Side-chain replacements in an antibody Fv directed at a DUF4440 domain-containing protein

The target is a DUF4440 domain-containing protein. Its site centres on two strands and the loop joining them, flanked by helices and further loops. All structures and outcomes described here come from computation, and none has been measured.

Target sequence: MTTPQDAIAARRKLTNKLIAAKDAARLRPFFDPRITLIAGDGSLLLGAEDVLAAFAGQFADKGFVAYVRTTEDITLDAEGARAAERGRWVGTWKDAAEQSGTYLATWKKVTGQWVIENELFVTLA

Starting Fv, numbered sequentially along each chain: VH: EVQLVQSGAEVKKPGASVKVSCKASGYTSDDYPYHWVRQAPGQGLEWIGYIDPQEGTTTYRRKFQGRVTMTADTSTSTVYMELSSLRSEDTAVYYCARGSDEPFHFAYWGQGTLVTVSS VL: DVQVTQSPSSLSASVGDRVTITCRSSQSKKEAPYRDYLSWYLHKPGKAPQLLIYEVSNRFSGVPDRFSGSGSGTDFTLTISSLQPEDFATYYCQQLLSRSATFGQGTKVEIK

Structure prediction before any mutation:
Amino acid sequence: MTTPQDAIAARRKLTNKLIAAKDAARLRPFFDPRITLIAGDGSLLLGAEDVLAAFAGQFADKGFVAYVRTTEDITLDAEGARAAERGRWVGTWKDAAEQSGTYLATWKKVTGQWVIENELFVTLA
Amino acid sequence: EVQLVQSGAEVKKPGASVKVSCKASGYTSDDYPYHWVRQAPGQGLEWIGYIDPQEGTTTYRRKFQGRVTMTADTSTSTVYMELSSLRSEDTAVYYCARGSDEPFHFAYWGQGTLVTVSS
Amino acid sequence: DVQVTQSPSSLSASVGDRVTITCRSSQSKKEAPYRDYLSWYLHKPGKAPQLLIYEVSNRFSGVPDRFSGSGSGTDFTLTISSLQPEDFATYYCQQLLSRSATFGQGTKVEIK
Repeated sequence: MTTPQDAIAARRKLTNKLIAAKDAARLRPFFDPRITLIAGDGSLLLGAEDVLAAFAGQFADKGFVAYVRTTEDITLDAEGARAAERGRWVGTWKDAAEQSGTYLATWKKVTGQWVIENELFVTLA
Repeated sequence: EVQLVQSGAEVKKPGASVKVSCKASGYTSDDYPYHWVRQAPGQGLEWIGYIDPQEGTTTYRRKFQGRVTMTADTSTSTVYMELSSLRSEDTAVYYCARGSDEPFHFAYWGQGTLVTVSS
Repeated sequence: DVQVTQSPSSLSASVGDRVTITCRSSQSKKEAPYRDYLSWYLHKPGKAPQLLIYEVSNRFSGVPDRFSGSGSGTDFTLTISSLQPEDFATYYCQQLLSRSATFGQGTKVEIK
């Protein structure tokens, strides 16, 4: 018995698991092919290929441990086809202070599967 | 890797119902909807609908609404498609399909189940 | 709603030829966010369909590099750069939307 909000939050949790496992290839089905992502440093990434390359680059840093994104709120449109997500994130490295901040994301449903359409990350600490 | 194994061929009379099963084996993520697609003789592929086993939700193409029912048994990793009020034009090979961790498009397909509707 | 039309309906070609199949997906403004959920399948008699290309241009694992996809908006193309004897099959494009999927009518490729 899964609400759309629960389904989206579960997919967010799966992305955290894949990031901790450093598995960039398995992140592909979570992203719209035309995803727009603004990273916490202000970098603009356009398209899933660029987003996946950025994750692969991050995973090659042996000091990197994980990004953990935590959903705080999800709002659906009237048709249940689009959603807005708000949350917080933490980035962890072995030999450096962690980073944290907030994010906004939009999701859409494609043949019953929720994918991330846009993300905006802001570093606050 | 996922394998989808479907139930065997069926011969039915007009007006009857048929229920086709599709069992997933191997690694199975429960996060992907299962789709049903058919191909009648001499025709192209025709999408019927999908079931999401986690949400329990179904969506059917309009022409099948009212005659098709899709169900899932997550304990056995099996999905079912039942088509009622069969007609001769329902004679087709019926496939189940689902996505993978690479793409959620129809990456895995069952072997197909021939349903023949004849008097 | 979305109509998906392939061209040509059939073609004959020799081994080694470059083959191009096109797919046009009609779309309203509401469907624009789904434009890139366009895939290509190969289907041989007696076999299950096989995914070749997903999301316009991504080759599925194990698919030979002679298969490529391209396109944008409403017009999409599958290209076989050098046709092989095993490429005799019917090819289908497929458009996904929020709650539906639509196959093109198919293109039968015959080897001379």

Initially, light-chain Leu97 and Ser98 form backbone hydrogen bonds with the target's Thr111–Gly112 loop, against which heavy-chain Pro33, His35 and Tyr50 pack. Salt bridges surround this centre. The starting Fv is the working design until a variant outranks it.

The first trial changes light-chain tyrosine 34 to arginine and glutamate 55 to arginine, and is predicted to bind far more weakly. Tyr34 ordinarily lies against target Lys108 and Val110, while Glu55 pairs with target Arg28. The variant cannot be placed reliably, but both arginines would plausibly meet like charges.

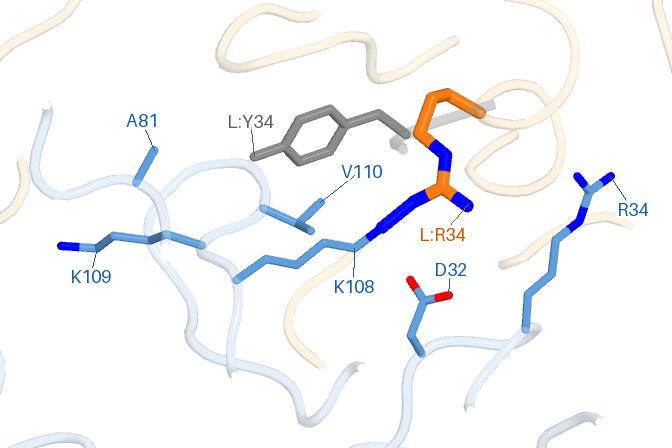
Light-chain tyrosine 34 to arginine near target Lys108 and Val110, with the old side chain gray, the new orange and the target blue. Each close-up shows one of several predicted models, with close polar atoms joined by dashes; the description keeps to bonds found in a majority of the models.

Changing heavy-chain glutamate 55 to histidine and light-chain aspartate 36 to glutamate ranks far worse. The original acids form salt bridges with target Lys109 and Arg34, respectively. No dependable structure emerges, so a lost charge or an overlong side chain remains conjecture.

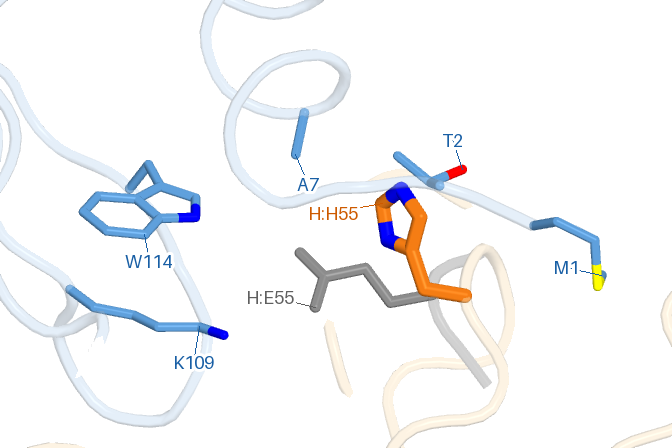
Heavy-chain glutamate 55 to histidine, overlaid on the earlier pose near target Thr2 and Lys109.

With heavy-chain proline 33 to valine and aspartate 52 to serine, the Fv is predicted to bind better. Valine keeps proline's packing against target Gly112 and Gln113, and position 52 still only grazes Gly112. Heavy-chain Gln54 and Glu55 gain contacts near the target's amino terminus, although light-chain salt bridges to target Glu79 and Arg28 disappear. The benefit may therefore be indirect, through resettled loops. Both replacements enter the working design.

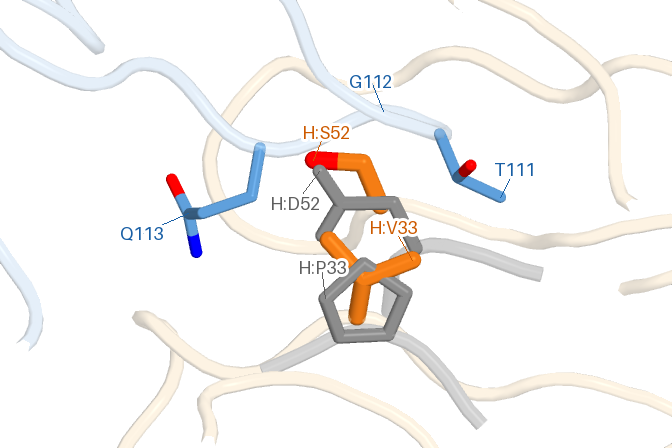
Heavy-chain proline 33 to valine and aspartate 52 to serine, beside target Gly112 and Gln113.

Heavy-chain valine 33 to isoleucine, with light-chain tyrosine 34 to threonine, is strongly disfavored by the calculation. The variant's placement is uncertain. Threonine is probably too short to reproduce tyrosine's packing and its hydrogen bond to the target's Lys109 backbone, and isoleucine may crowd the central loop.

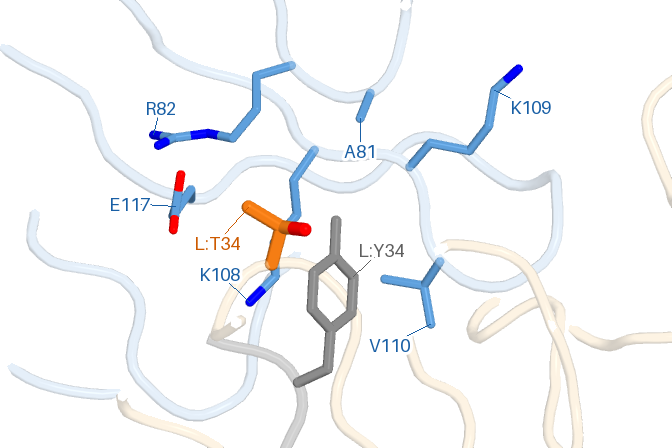
Light-chain tyrosine 34 to threonine, overlaid on the earlier pose near target Lys108, Lys109 and Val110.

The next trial, heavy-chain proline 53 to serine and glutamate 55 to valine, is predicted to be very damaging. Pro53 hardly meets the target, whereas Glu55 pairs with target Lys109 and hydrogen-bonds to Trp114. Valine's side chain can do neither, a likely cost, although no trustworthy pose confirms it.

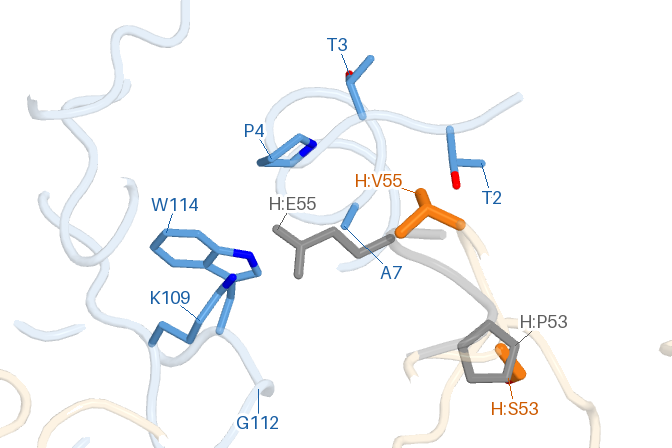
Heavy-chain proline 53 to serine and glutamate 55 to valine, overlaid on the earlier pose near target Lys109 and Trp114.

Heavy-chain phenylalanine 104 to glycine, with light-chain leucine 96 to isoleucine, ranks far worse. Glycine gives up the ring's packing against target Pro29 and Gln113, and isoleucine keeps target Thr111 but loses Val110. Together they probably leave this largely nonpolar patch underfilled.

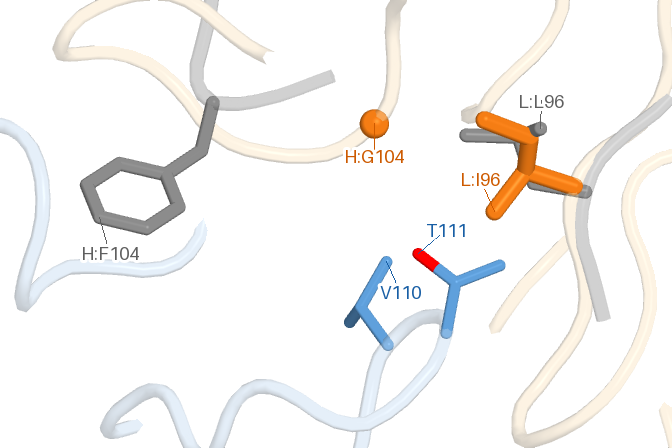
Heavy-chain phenylalanine 104 to glycine and light-chain leucine 96 to isoleucine near target Val110 and Thr111, with the old binder overlaid on the new pose.

Much weaker binding is predicted for heavy-chain glutamate 102 to alanine with light-chain serine 100 to glycine.

Position 102 only skims target Pro29 in either form, but position 100 loses its backbone hydrogen bond to target Thr111. Glycine's flexibility may loosen the light-chain loop that holds the centre of the site.

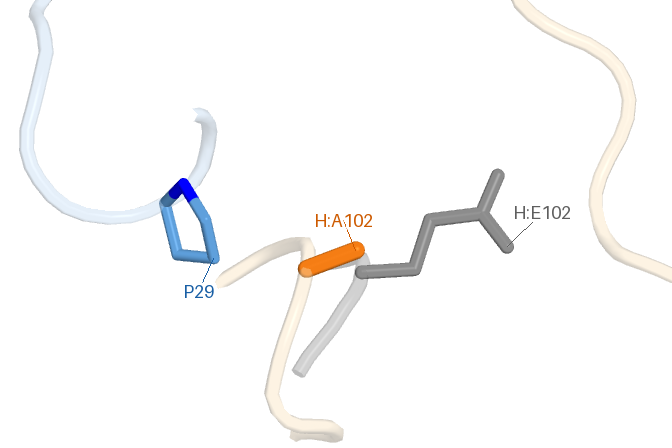
Heavy-chain glutamate 102 to alanine, beside target Pro29.

Changing light-chain leucine 97 to tryptophan and arginine 99 to tyrosine is disfavored by the calculation. Hydrogen bonds to target Thr111, Glu79 and Gly80 persist, and tyrosine adds packing while removing a like charge near target Lys109. Heavy-chain Glu55 loses its bond to target Thr2, but the local contacts do not explain the decline.

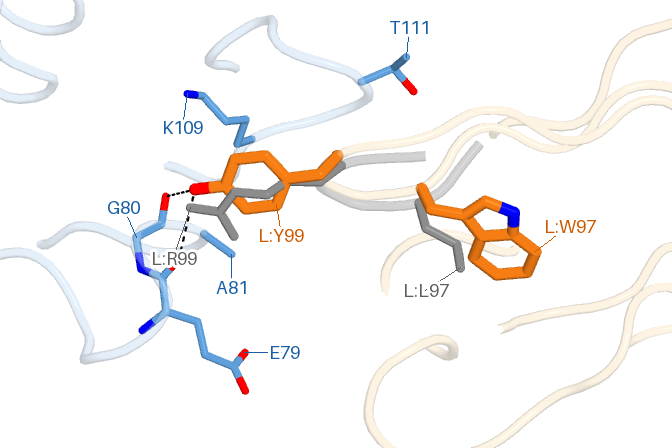
Light-chain leucine 97 to tryptophan and arginine 99 to tyrosine, near target Glu79, Lys109 and Thr111.

Heavy-chain glutamine 54 to glutamate, with light-chain arginine 99 to lysine, ranks about the same. Glutamate retains the contacts with target Thr2 and Ala7, and lysine still bonds to the target's Glu79 backbone, consistent with their resemblance to the originals. Neither is carried forward.

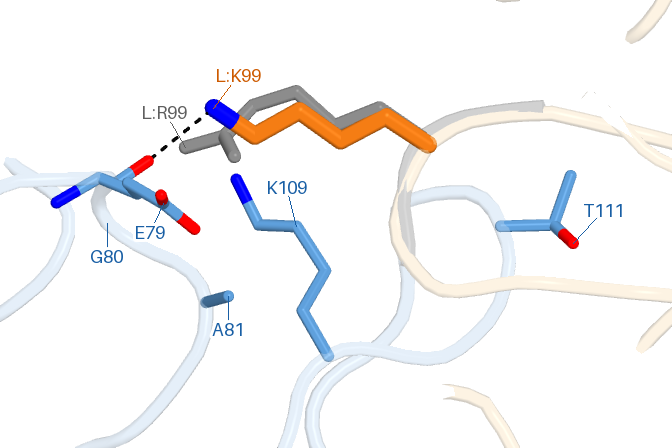
Light-chain arginine 99 to lysine, near target Glu79 and Lys109.

Heavy-chain glycine 56 to glutamine and light-chain alanine 101 to serine leave predicted binding essentially unchanged. Both positions stay marginal, near target Thr2 and Thr111 respectively, which may explain the tolerance. The working design stands.

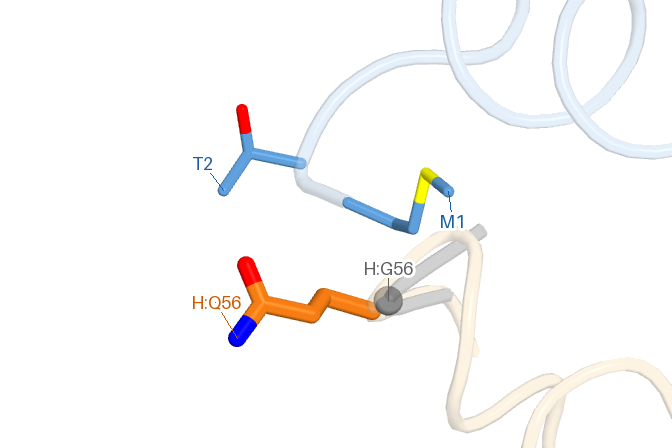
Heavy-chain glycine 56 to glutamine, beside target Met1 and Thr2.

A trial of light-chain tyrosine 34 to aspartate and aspartate 36 to isoleucine is predicted to bind far worse. Asp34 gains a salt bridge to target Lys108, but forfeits the aromatic packing and approaches the like-charged target Asp32. Ile36 still touches target Arg34 without pairing with its charge. The new bridge apparently cannot repay these losses.

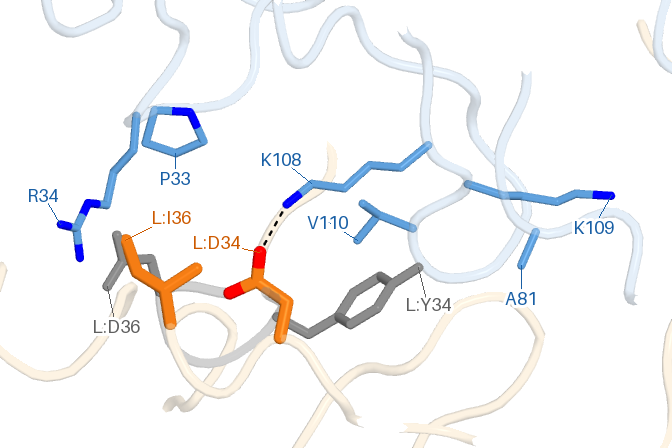
Light-chain tyrosine 34 to aspartate and aspartate 36 to isoleucine, near target Arg34 and Lys108.

Heavy-chain tyrosine 50 to phenylalanine and glutamate 102 to aspartate together rank far worse. Phenylalanine preserves the packing against target Thr111 and Gly112, and aspartate settles against target Pro29, so the local contacts offer little explanation. The loss of heavy-chain Asp31's salt bridge to target Arg11 may contribute.

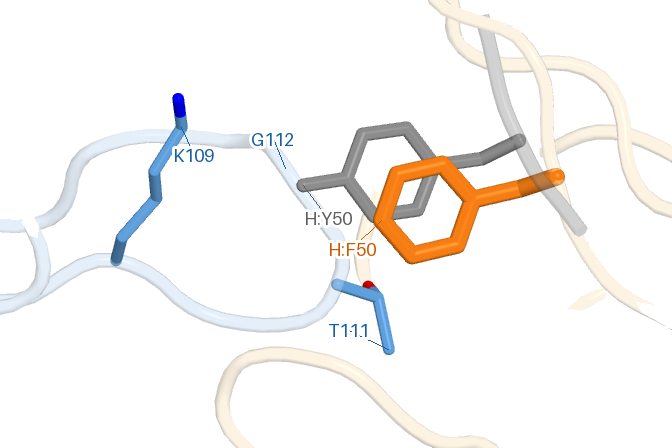
Heavy-chain tyrosine 50 to phenylalanine, beside target Thr111 and Gly112.

With heavy-chain glutamine 54 to glutamate and phenylalanine 104 to leucine, the Fv is predicted to bind more weakly. Position 54 loses its backbone bond to target Thr2, and leucine trades target Pro29 for Val110 and Val115. Since Glu54 is tolerated in an earlier pairing, suspicion falls on leucine, without proof.

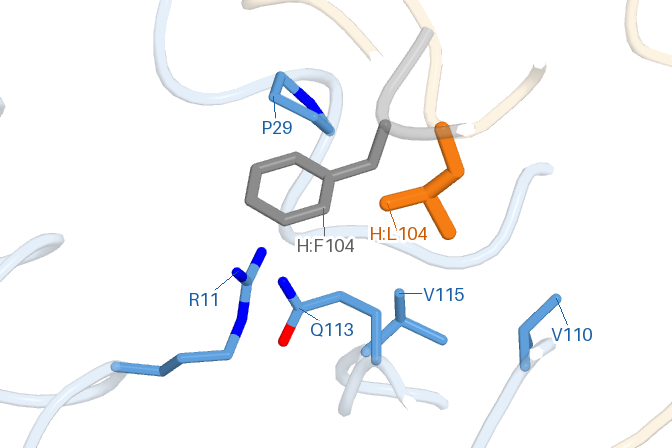
Heavy-chain phenylalanine 104 to leucine, among target Pro29, Val110 and Val115.

Heavy-chain glutamate 102 to leucine, with light-chain proline 33 to glutamate, is predicted to be damaging. Leucine reaches target Arg28 and glutamate pairs with target Arg82, yet heavy-chain contacts with target Thr2, Pro4 and Ala7 are lost. Removing proline may also relax a useful loop shape.

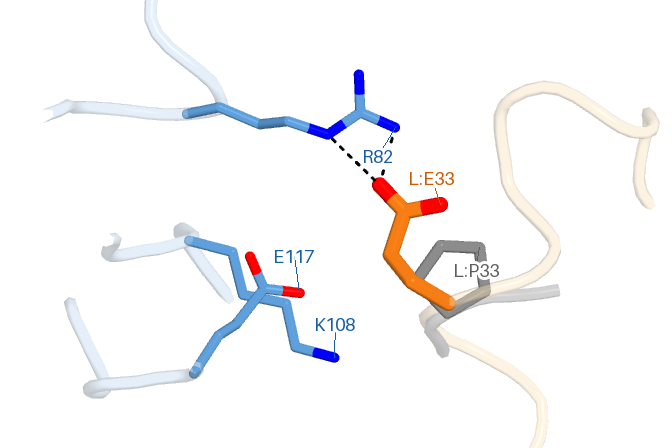
Light-chain proline 33 to glutamate, near target Arg82 and Lys108.

Changing heavy-chain aspartate 31 to tyrosine and valine 33 to threonine ranks worse. Tyrosine rests against target Arg11 and Leu14 but loses aspartate's salt bridge to Arg11 and backbone bond to Gln113. Threonine adds hydrogen bonds to target Thr111 and Gln113, which seemingly fail to compensate.

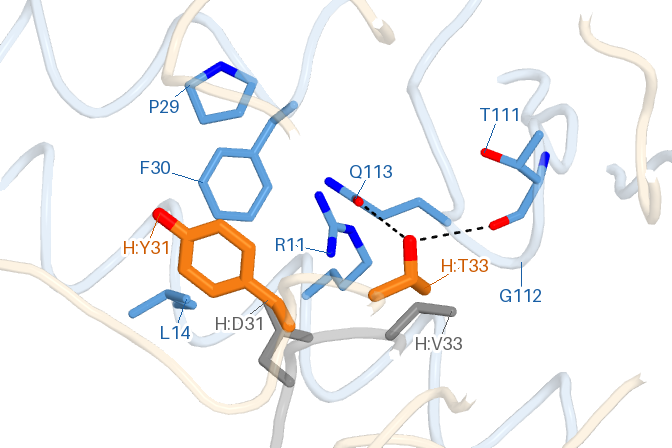
Heavy-chain aspartate 31 to tyrosine and valine 33 to threonine, near target Arg11, Leu14 and Gln113.

Heavy-chain phenylalanine 104 to isoleucine, with light-chain leucine 96 to glutamine, is predicted to bind more tightly. Isoleucine keeps both target Pro29 and Gln113, unlike glycine or leucine. Glutamine gives up target Val110 but hydrogen-bonds to Thr111, and light-chain Lys30 regains its salt bridge to target Glu79. Preserved packing plus a polar partner for threonine may explain the gain, though neither replacement is tested alone. Both enter the working design.

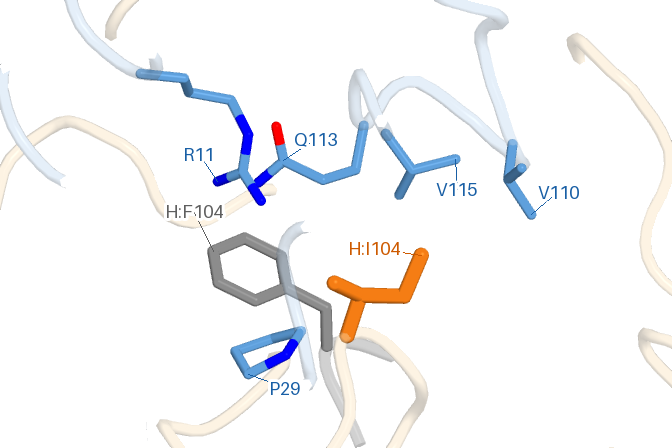
Heavy-chain phenylalanine 104 to isoleucine, among target Pro29, Val110 and Gln113.

The best design overall carries heavy-chain Val33, Ser52 and Ile104 with light-chain Gln96. It ranks far better than the start, and its interface is modelled with confidence.

Final sequence: VH: EVQLVQSGAEVKKPGASVKVSCKASGYTSDDYVYHWVRQAPGQGLEWIGYISPQEGTTTYRRKFQGRVTMTADTSTSTVYMELSSLRSEDTAVYYCARGSDEPIHFAYWGQGTLVTVSS VL: DVQVTQSPSSLSASVGDRVTITCRSSQSKKEAPYRDYLSWYLHKPGKAPQLLIYEVSNRFSGVPDRFSGSGSGTDFTLTISSLQPEDFATYYCQQQLSRSATFGQGTKVEIK

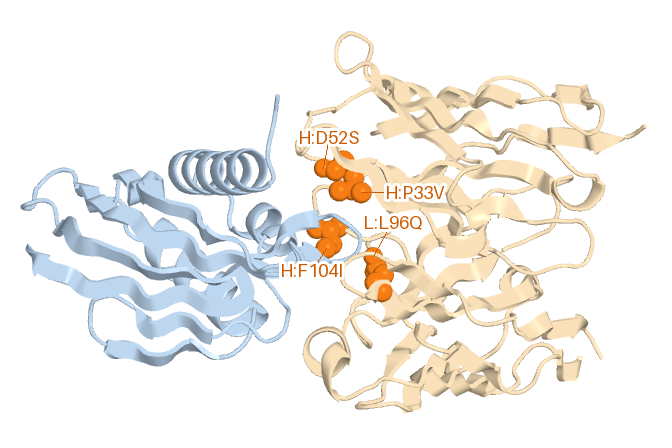
The final complex, with the target pale blue, the binder pale orange and side chains that differ from the start as orange spheres.

The predictions favor a binder that holds the target's Thr111–Gly112 loop through the backbone of light-chain Leu97, Ser98 and Ser100, supported by polar light-chain Gln96 and aromatic heavy-chain Tyr50. Around this centre they favor light-chain tyrosines 34 and 37 against target Lys108 and Val110, a compact nonpolar residue at heavy-chain 33, and a hydrophobic side chain at heavy-chain 104 that reaches target Pro29. Acids at heavy-chain 31, 55 and 101 and light-chain 36 complement target Arg11, Lys109, Arg26 and Arg34, respectively.

Because the replacements come in pairs, these preferences are inferences. The calculations argue against removing light-chain Tyr34, sacrificing the acids at heavy-chain 31 and 55 or light-chain 36, and introducing glycine beside the central loop. They also caution against assuming that a conservative replacement is harmless, or that extra contacts make a better design.